User: The target is a DUF3347 domain-containing protein from the Bacteroidota/Chlorobiota group: MKSISKILMVITVLLSAANSFAQNQNEQHHNQGGTAQAKNIPSQNLSQLHAVFDKYFSIKDALVNADVNIASSNATELATVIKTVDMGELSPKEHTVWMKVMKELSLNTENISKSKDVVKQRRVFALLSKNVYELANASKQKTTMYYQNCPMYNDGKGANWLSKEEAVKNPYYGNKMLTCGNIIETIK

The starting design is an 89-residue minibinder: QKRVTIPQSFPFKGGLIPFVFENMKIEDAIEGIELLIKYLKKQLKRVEEALANGEDELEGVSEQDEKDIKESIKENEKLLKELKKEAAQ

Predicted structure:
């Protein structure tokens, strides 16, 4: 269905107290225990790639907040997780995709890890997101994932990412265009 | 610092996608609108070229899209002026 409706802009000036809206850099208090406990969960159907997706989402969230150091640290952790993947424990579908993407996945992860520039990290994250998307389609996870797109990024060429949330939180623009994007595919 | 919330939209594949500059520092909203205007101008050029070359059906664009993008640019340029004035006070 095509919408031809006129764009009506409503300017709402919300005067806020000066110190009430610090950007929340909450990944630090999330790091205390969540990932290690997830690795120990006895799940009959939990894919080994769960840890890969968890670290990918941690990188995404850091980029939403423009936190270059947290993005780099989480990419270092993702690099470790990638090295620990036991290909013998992957399903046939997962194994096929893993063999296809593992070199690029590793390279893109390393490039985010060693970067000190959020602009570079975001540029590489667009490539990493393509690798992880292929893995997500091959993997059975308990958590629904949403493939999201921002068409404005990269000079209008667009870029995609995966999220565990339907709500759009744009990792390429962060606060400058936080909700810029839409879901283009739901992955169960 | 002053903060603003500005509902917005952008054209994408057969429709308008709503988004919001939500509770942003006014300086960050100015930068976001500058980025949006740059994107809209690039899309306008693509649409104008497709129409001029007779590729409009292939590209999925129309003369109405051209008009809508031009109006959005005008509205956002006006908004940008207003925000810059507000930020300077």
């Amino acid at each position: 269905m095509k919408s031809i409706s006129k764009i009506l802009m409503v300017i709402t000036v919300l005067l806020s107290a000066a110190n009430s809206f610090a950007q929340n850099q909450n990944e630090q208090h999330h790091n205390q225990g969540g990932t290690a406990q997830a690795k120990n969960i006895p799940s009959q159907n939990l894919s080994q790639l769960h840890a890969v997706f968890d670290k990918y989402f941690s990188i995404k969230d850091a980029l939403v907040n423009a936190d270059v150091n947290i993005a780099s640290s989480n990419a270092t952790e993702l690099a470790t997780v990638i090295k620990t993947v036991d290909m013998g424990e992957l399903s046939p579908k997962e194994h096929t995709v893993w063999m296809k993407v593992m070199k690029e996945l590793s390279l893109n992860t390393e490039n985010i890890s060693k970067s000190k520039d959020v602009v570079k990290q975001r540029r590489v994250f667009a490539l990493l997101s393509k690798n992880v998307y292929e893995l997500a389609n091959a993997s059975k996870q308990k958590t629904t994932m949403y493939y999201q797109n921002c068409p404005m990024y990269n000079d209008g060429k667009g870029a995609n990412w995966l999220s565990k949330e339907e709500a759009v939180k744009n990792p390429y623009y962060g606060n400058k265009m936080l909700t810029c994007g839409n879901i283009i595919e739901t992955i169960k | 610092q002053k903060r603003v919330t500005i509902p917005q939209s952008f054209p994408f594949k057969g429709g308008l996608i709503p988004f919001v500059f939500e509770n942003m520092k006014i300086e960050d909203a100015i930068e976001g609108i500058e980025l949006l205007i740059k994107y809209l101008k690039k899309q306008l050029k693509r649409v104008e070229e497709a129409l001029a070359n007779g590729e409009d059906e292939l590209e999925g664009v129309s003369e109405q899209d051209e008009k809508d993008i031009k109006e959005s640019i005008k509205e956002n340029e006006k908004l940008l002026k207003e925000l810059k004035k507000e930020a300077a006070q």

Where does it sit?

Expert: Its two strands and first helix lie against target loops around P151, M152 and K176 to N182, while its third helix touches target I4 and I11. Every structure and effect on binding here comes from computational prediction, not measurement.

User: Binder M24, in strand 2, touches target K176; L35, in helix 1, meets target Y173 and M177; and E75, in helix 3, grazes target I7. Is M24E+L35M+E75I a better binder?

Expert: No, it is predicted to be poorer. It cannot be placed reliably, so contacts offer no explanation.

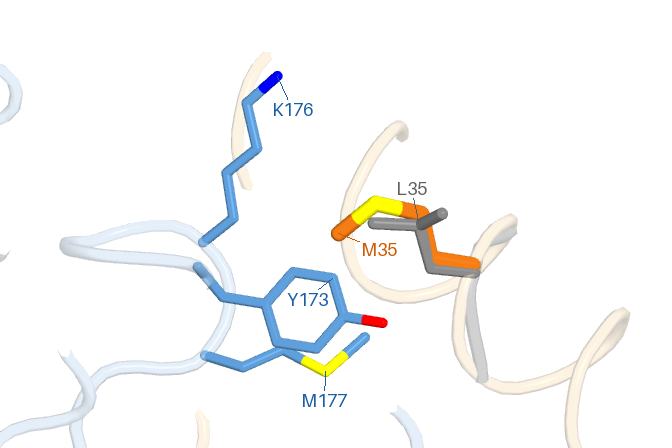
L35M is overlaid on the earlier pose near target Y173, K176 and M177, with the old side chain gray, the new orange and target residues blue. In every panel, a dashed line is a polar contact in that particular model; the description keeps to bonds found in a majority of the models.

User: Binder F19, in strand 2, rests on target T179 and C180, and E31, in helix 1, forms a salt bridge with target K176. Does F19W+E31S hold the target more firmly?

Expert: No, less firmly in the prediction, with no dependable pose. Serine cannot keep the salt bridge, and tryptophan may be too bulky.

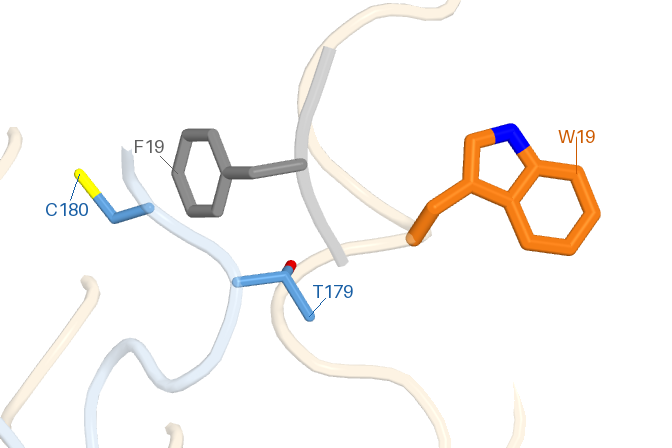
F19W is overlaid on the earlier pose beside target T179 and C180.

User: Binder L16, in strand 2, touches target I7, and L79, in helix 3, touches target I11. Does L16I+L79K make a better or worse binder?

Expert: Neither; predicted binding stays comparable. The pose shifts, I16 only brushes target I7, and K79 has no stable contact, suggesting that neither leucine is essential here.

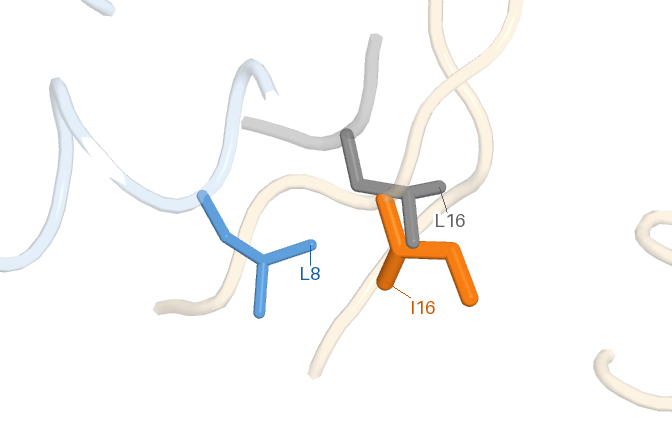
L16I appears near target L8, with the old binder overlaid on the new pose.

User: In binder strand 1, Q1 has no stable contact and P7 grazes target M9 and V10; in strand 2, I17 touches target N182. With Q1E+P7Y+I17M, does binding remain the same?

Expert: No, it is predicted to increase, and this becomes the parent sequence for subsequent variants. In a shifted pose, binder E1, R3, T5 and Y7 form backbone hydrogen bonds with target L14, T12, V10 and L8, while M17 reaches target P151, G181 and N182. Proline lacks a backbone NH, so replacing it plausibly allows this strand pairing, though no mutation is tested alone.

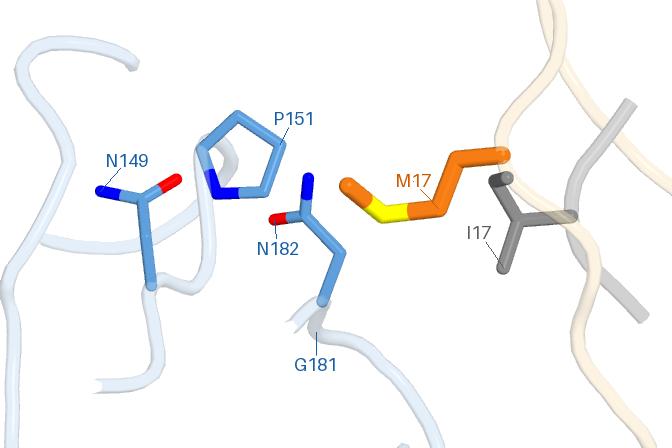
I17M is shown with target P151, G181 and N182.

User: Binder M17 has those contacts, F19 now touches target M177 and T179, and E75 skims target S5 and I7. Is M17L+F19S+E75F stronger or weaker?

Expert: Weaker, as modelled. L17 keeps only target P151, S19 hardly reaches target T179, and F75 finds no lasting partner. The pose shifts and the strands partly unpair, perhaps because the grip on the loops loosens.

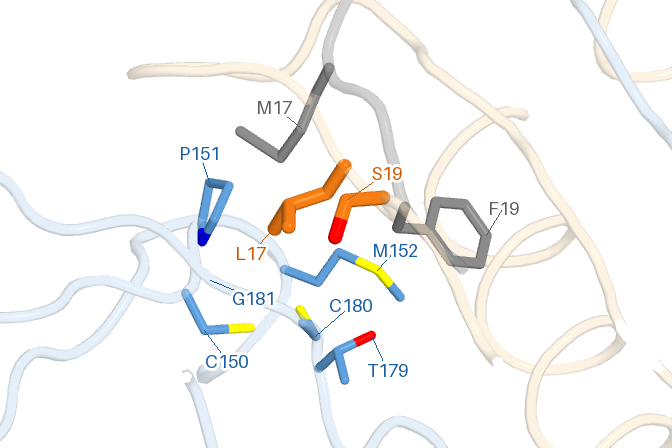
M17L+F19S appears near target P151, T179 and G181, with the old binder overlaid on the new pose.

User: Binder L16 now grazes target S3 and I4, and G32, in helix 1, grazes target K176 and M177. Is L16I+G32Q better than the parent sequence?

Expert: No, it is predicted to be far poorer, with an uncertain pose. L16I was tolerated earlier, which hints that glutamine crowds the target loop.

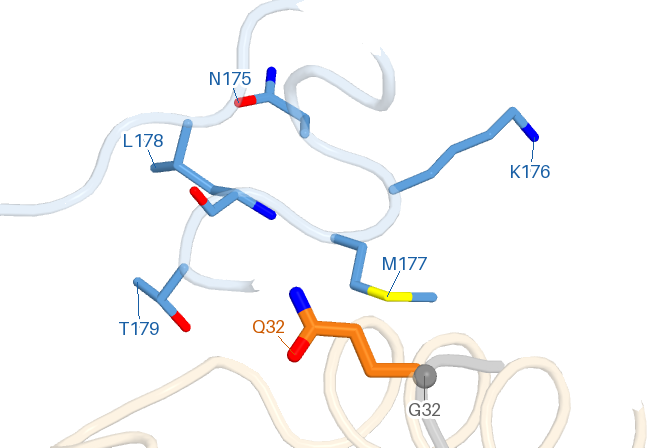
G32Q is shown beside target K176 and M177.

User: Binder Y7 pairs with target L8, and Y39, in helix 1, lies against target P151, M152 and G156. Does Y7I+Y39F bind more firmly?

Expert: No, less firmly by prediction. Both replacements keep those contacts, so the cause is unclear, although binder F10, M17 and F19 each lose some packing.

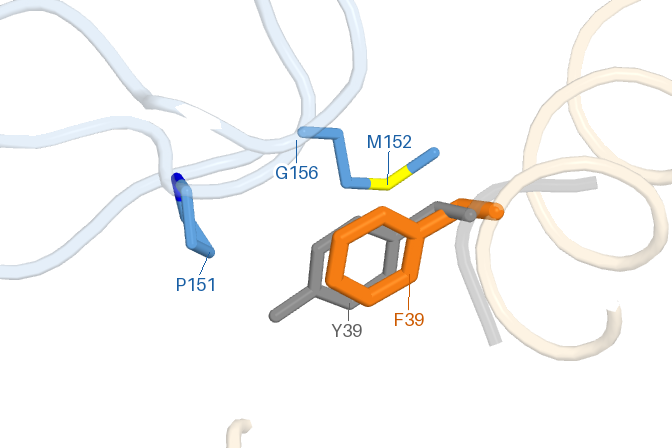
Y39F is shown with target P151, M152 and G156.

User: Binder Q8, in strand 1, touches target I7; D28, in helix 1, skims target K176; and N76, in helix 3, skims target I7. Is Q8S+D28K+N76D better or worse?

Expert: A much worse binder, according to the prediction, with no reliable placement. Lysine might repel target K176, but the three effects cannot be separated.

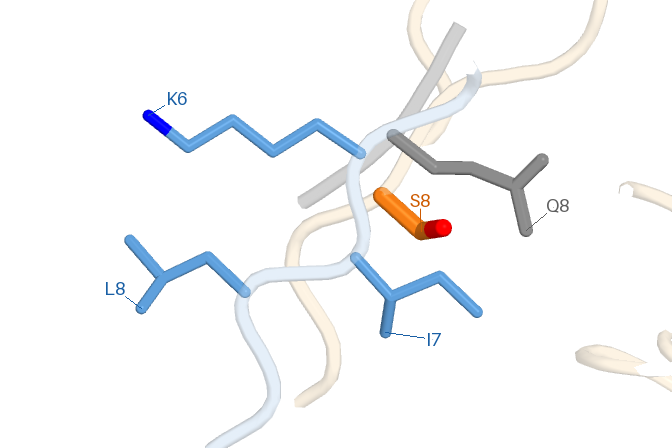
Q8S is shown beside target K6, I7 and L8.

User: Binder V4, in strand 1, meets target I11, and F19 meets target M177 and T179. Does V4M+F19S leave binding unchanged?

Expert: No, predicted binding drops sharply, and the pose is unresolved. Both variants containing F19S lose ground, suggesting that this position needs a hydrophobic side chain.

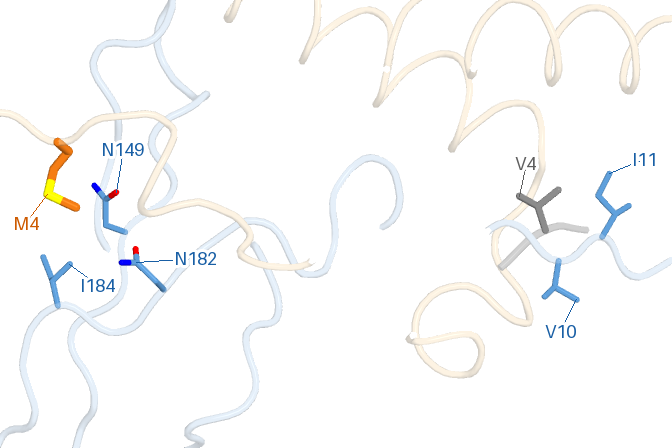
V4M is overlaid on the earlier pose near target V10, I11 and N182.

User: Binder L16 brushes target S3 and I4, and M24 rests on target K176. Is L16F+M24V stronger or weaker?

Expert: Far stronger in the prediction, and it becomes the parent sequence. F16 settles against target S5, while V24 leaves target K176 and just brushes N175. The ring may add packing, and valine generally suits strands, but these modest contact changes hardly explain so large a gain.

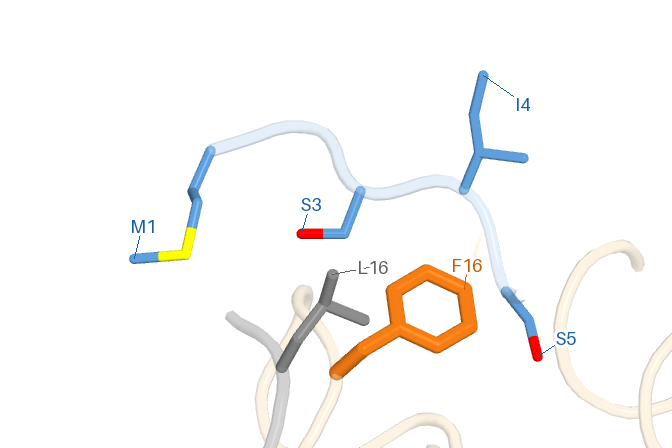
L16F is shown with target M1, S3, I4 and S5.

User: Binder Q8 touches target I7, and F21, in strand 2, touches target M177. Is Q8Y+F21D a better binder?

Expert: No, it is expected to be poorer. Y8 moves to target M177 and D21 hydrogen-bonds to target L178 and T179, but binder E1 and Y7 lose their backbone pairing. The new bonds apparently do not compensate.

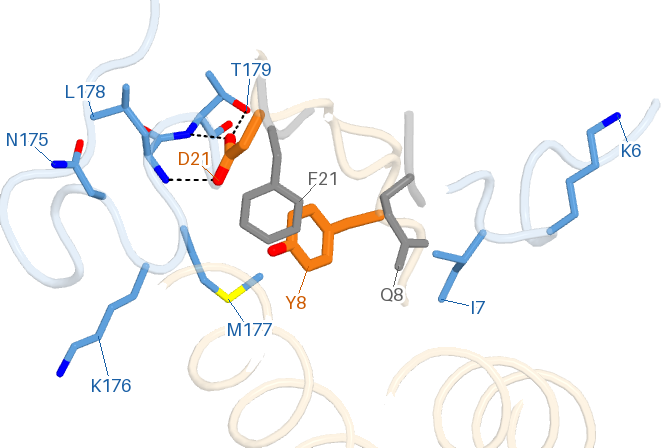
Q8Y+F21D is shown with target I7, M177, L178 and T179.

User: Binder Q8 lies against target I7, and D28 now meets target N175. Does Q8L+D28E hold the target more firmly?

Expert: No, far less firmly as computed. Both contacts become glancing, and binder F10 loses target C180. Glutamate keeps the charge, so side-chain length at 28 or polarity at 8 may matter.

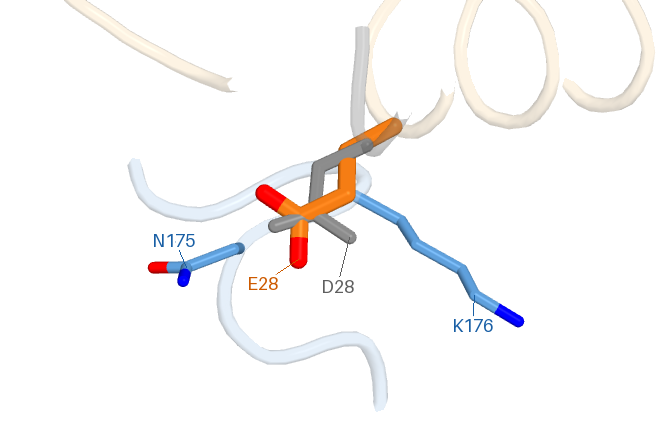
D28E is shown beside target N175 and K176.

User: Binder F19 and F21 both rest on target M177. Does F19L+F21W make a better or worse binder?

Expert: A better one by prediction, and the new parent sequence. Both residues keep target M177; L19 adds target C180, and W21 lies against target K176 and hydrogen-bonds to its backbone. Tryptophan offers a ring NH that phenylalanine lacks, which may help, though leucine could contribute too.

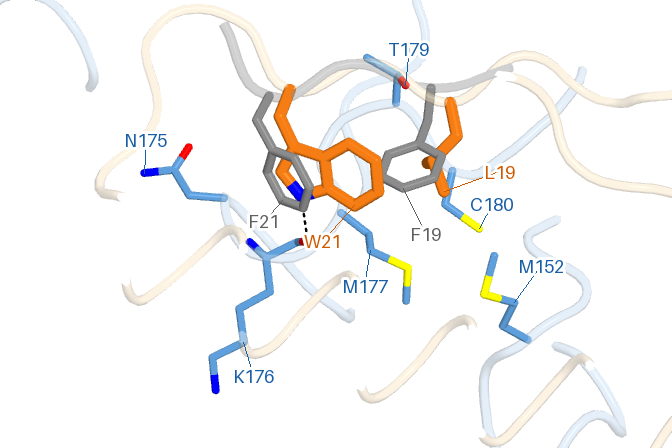
F19L+F21W is shown with target K176, M177 and C180.

User: Binder R3, in strand 1, pairs with target T12 and touches L14, while binder K25, in strand 2, has no stable contact. With R3F+K25D, does binding remain the same?

Expert: Yes, predicted binding is about the same, so the parent sequence stays. F3 keeps both contacts and D25 stays free, although binder W21 loses target M177. The backbone bond probably depends little on this side chain.

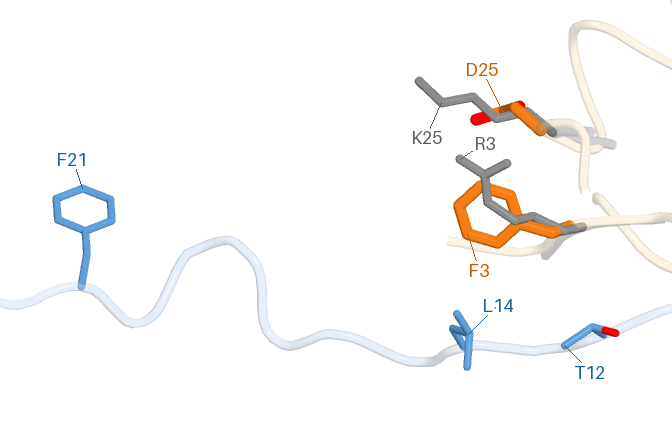
R3F+K25D is shown with target T12, L14 and F21.

User: Binder W21 bonds to the backbone of target K176, and K42, in helix 1, to that of target D155. Is W21N+K42H stronger or weaker?

Expert: Weaker, as modelled. Both hydrogen bonds give way to glancing contacts, probably because the shorter side chains cannot reach as well. Binder E75 gains a bond to target S5, apparently without making up the loss.

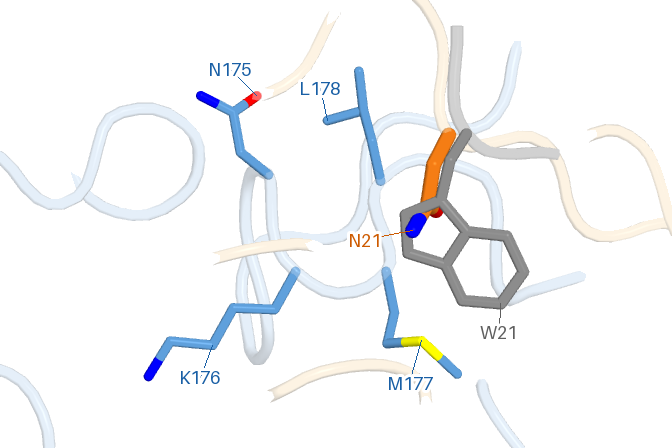
W21N is shown beside target N175 to L178.

User: Binder L19 touches target M177 and C180, and E82, in helix 3, grazes target M9. Is L19F+E82P a better binder?

Expert: No, it is predicted to be far poorer. F19 keeps those contacts and adds target T179, while P82 makes no lasting contact, and binder R3 and L35 lose some packing. Proline likely disrupts the helix, though reverting position 19 may also cost something.

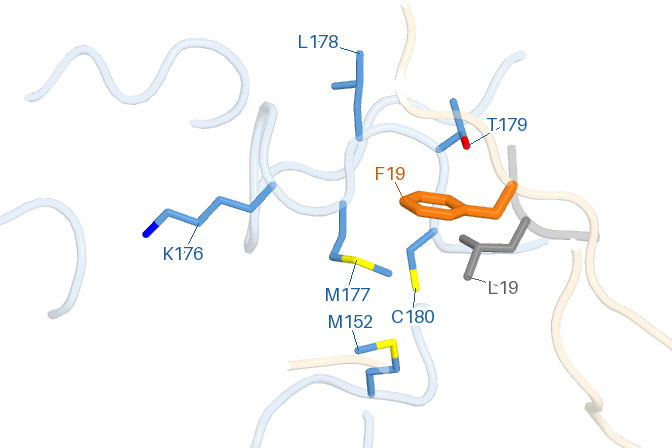
L19F is shown with target M177, T179 and C180.

User: Binder G32 skims target K176 and M177, and D68, in helix 3, skims target K2. Does G32M+D68I bind more firmly?

Expert: No, less firmly in the prediction. I68 remains peripheral and M32 presses against target Y173, K176 and M177, but binder F10, D28 and E31 lose packing. As with glutamine, bulk at 32 may displace the loop.

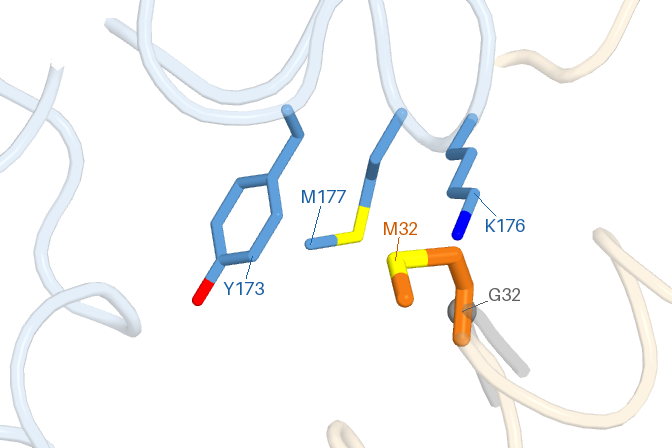
G32M is shown with target Y173, K176 and M177.

User: Which design comes out best overall?

Expert: The one carrying Q1E+P7Y+L16F+I17M+F19L+F21W+M24V, predicted to bind far better than the start, with a confidently modelled interface: EKRVTIYQSFPFKGGFMPLVWENVKIEDAIEGIELLIKYLKKQLKRVEEALANGEDELEGVSEQDEKDIKESIKENEKLLKELKKEAAQ

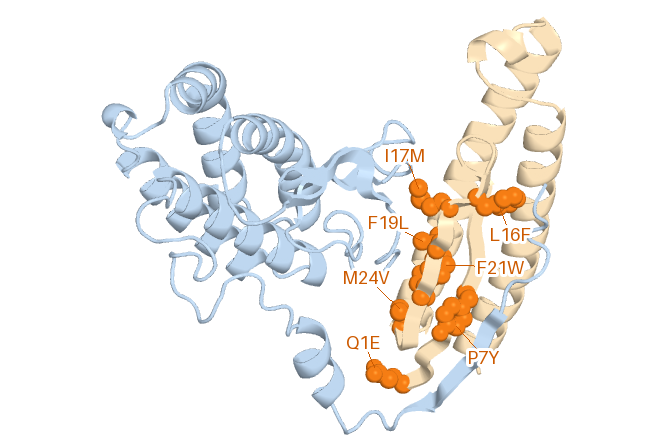
The final complex shows the target in pale blue and the binder in pale orange, with side chains that differ from the start as orange spheres.

User: What does this target want from a binder?

Expert: The predictions favor a first strand whose positions 1, 3, 5 and 7 pair with the backbone of target L8 to L14, with binder V4 and I6 packing alongside. They also favor hydrophobic cover for the loops: binder F10, F12, M17, L36 and Y39 around target P151 and M152, and binder L19, W21 and L35 around target M177. Binder W21 adds a hydrogen bond to target K176, and binder E31 a salt bridge. An aromatic residue at binder position 16 together with valine at 24 is strongly favored.

In the binder, they favor keeping Q8, D28 and K42, and avoiding serine at 19, small polar residues at 21, bulk at 32, and proline in the pairing strand or third helix. Because every variant combines mutations, each single-position preference remains an inference.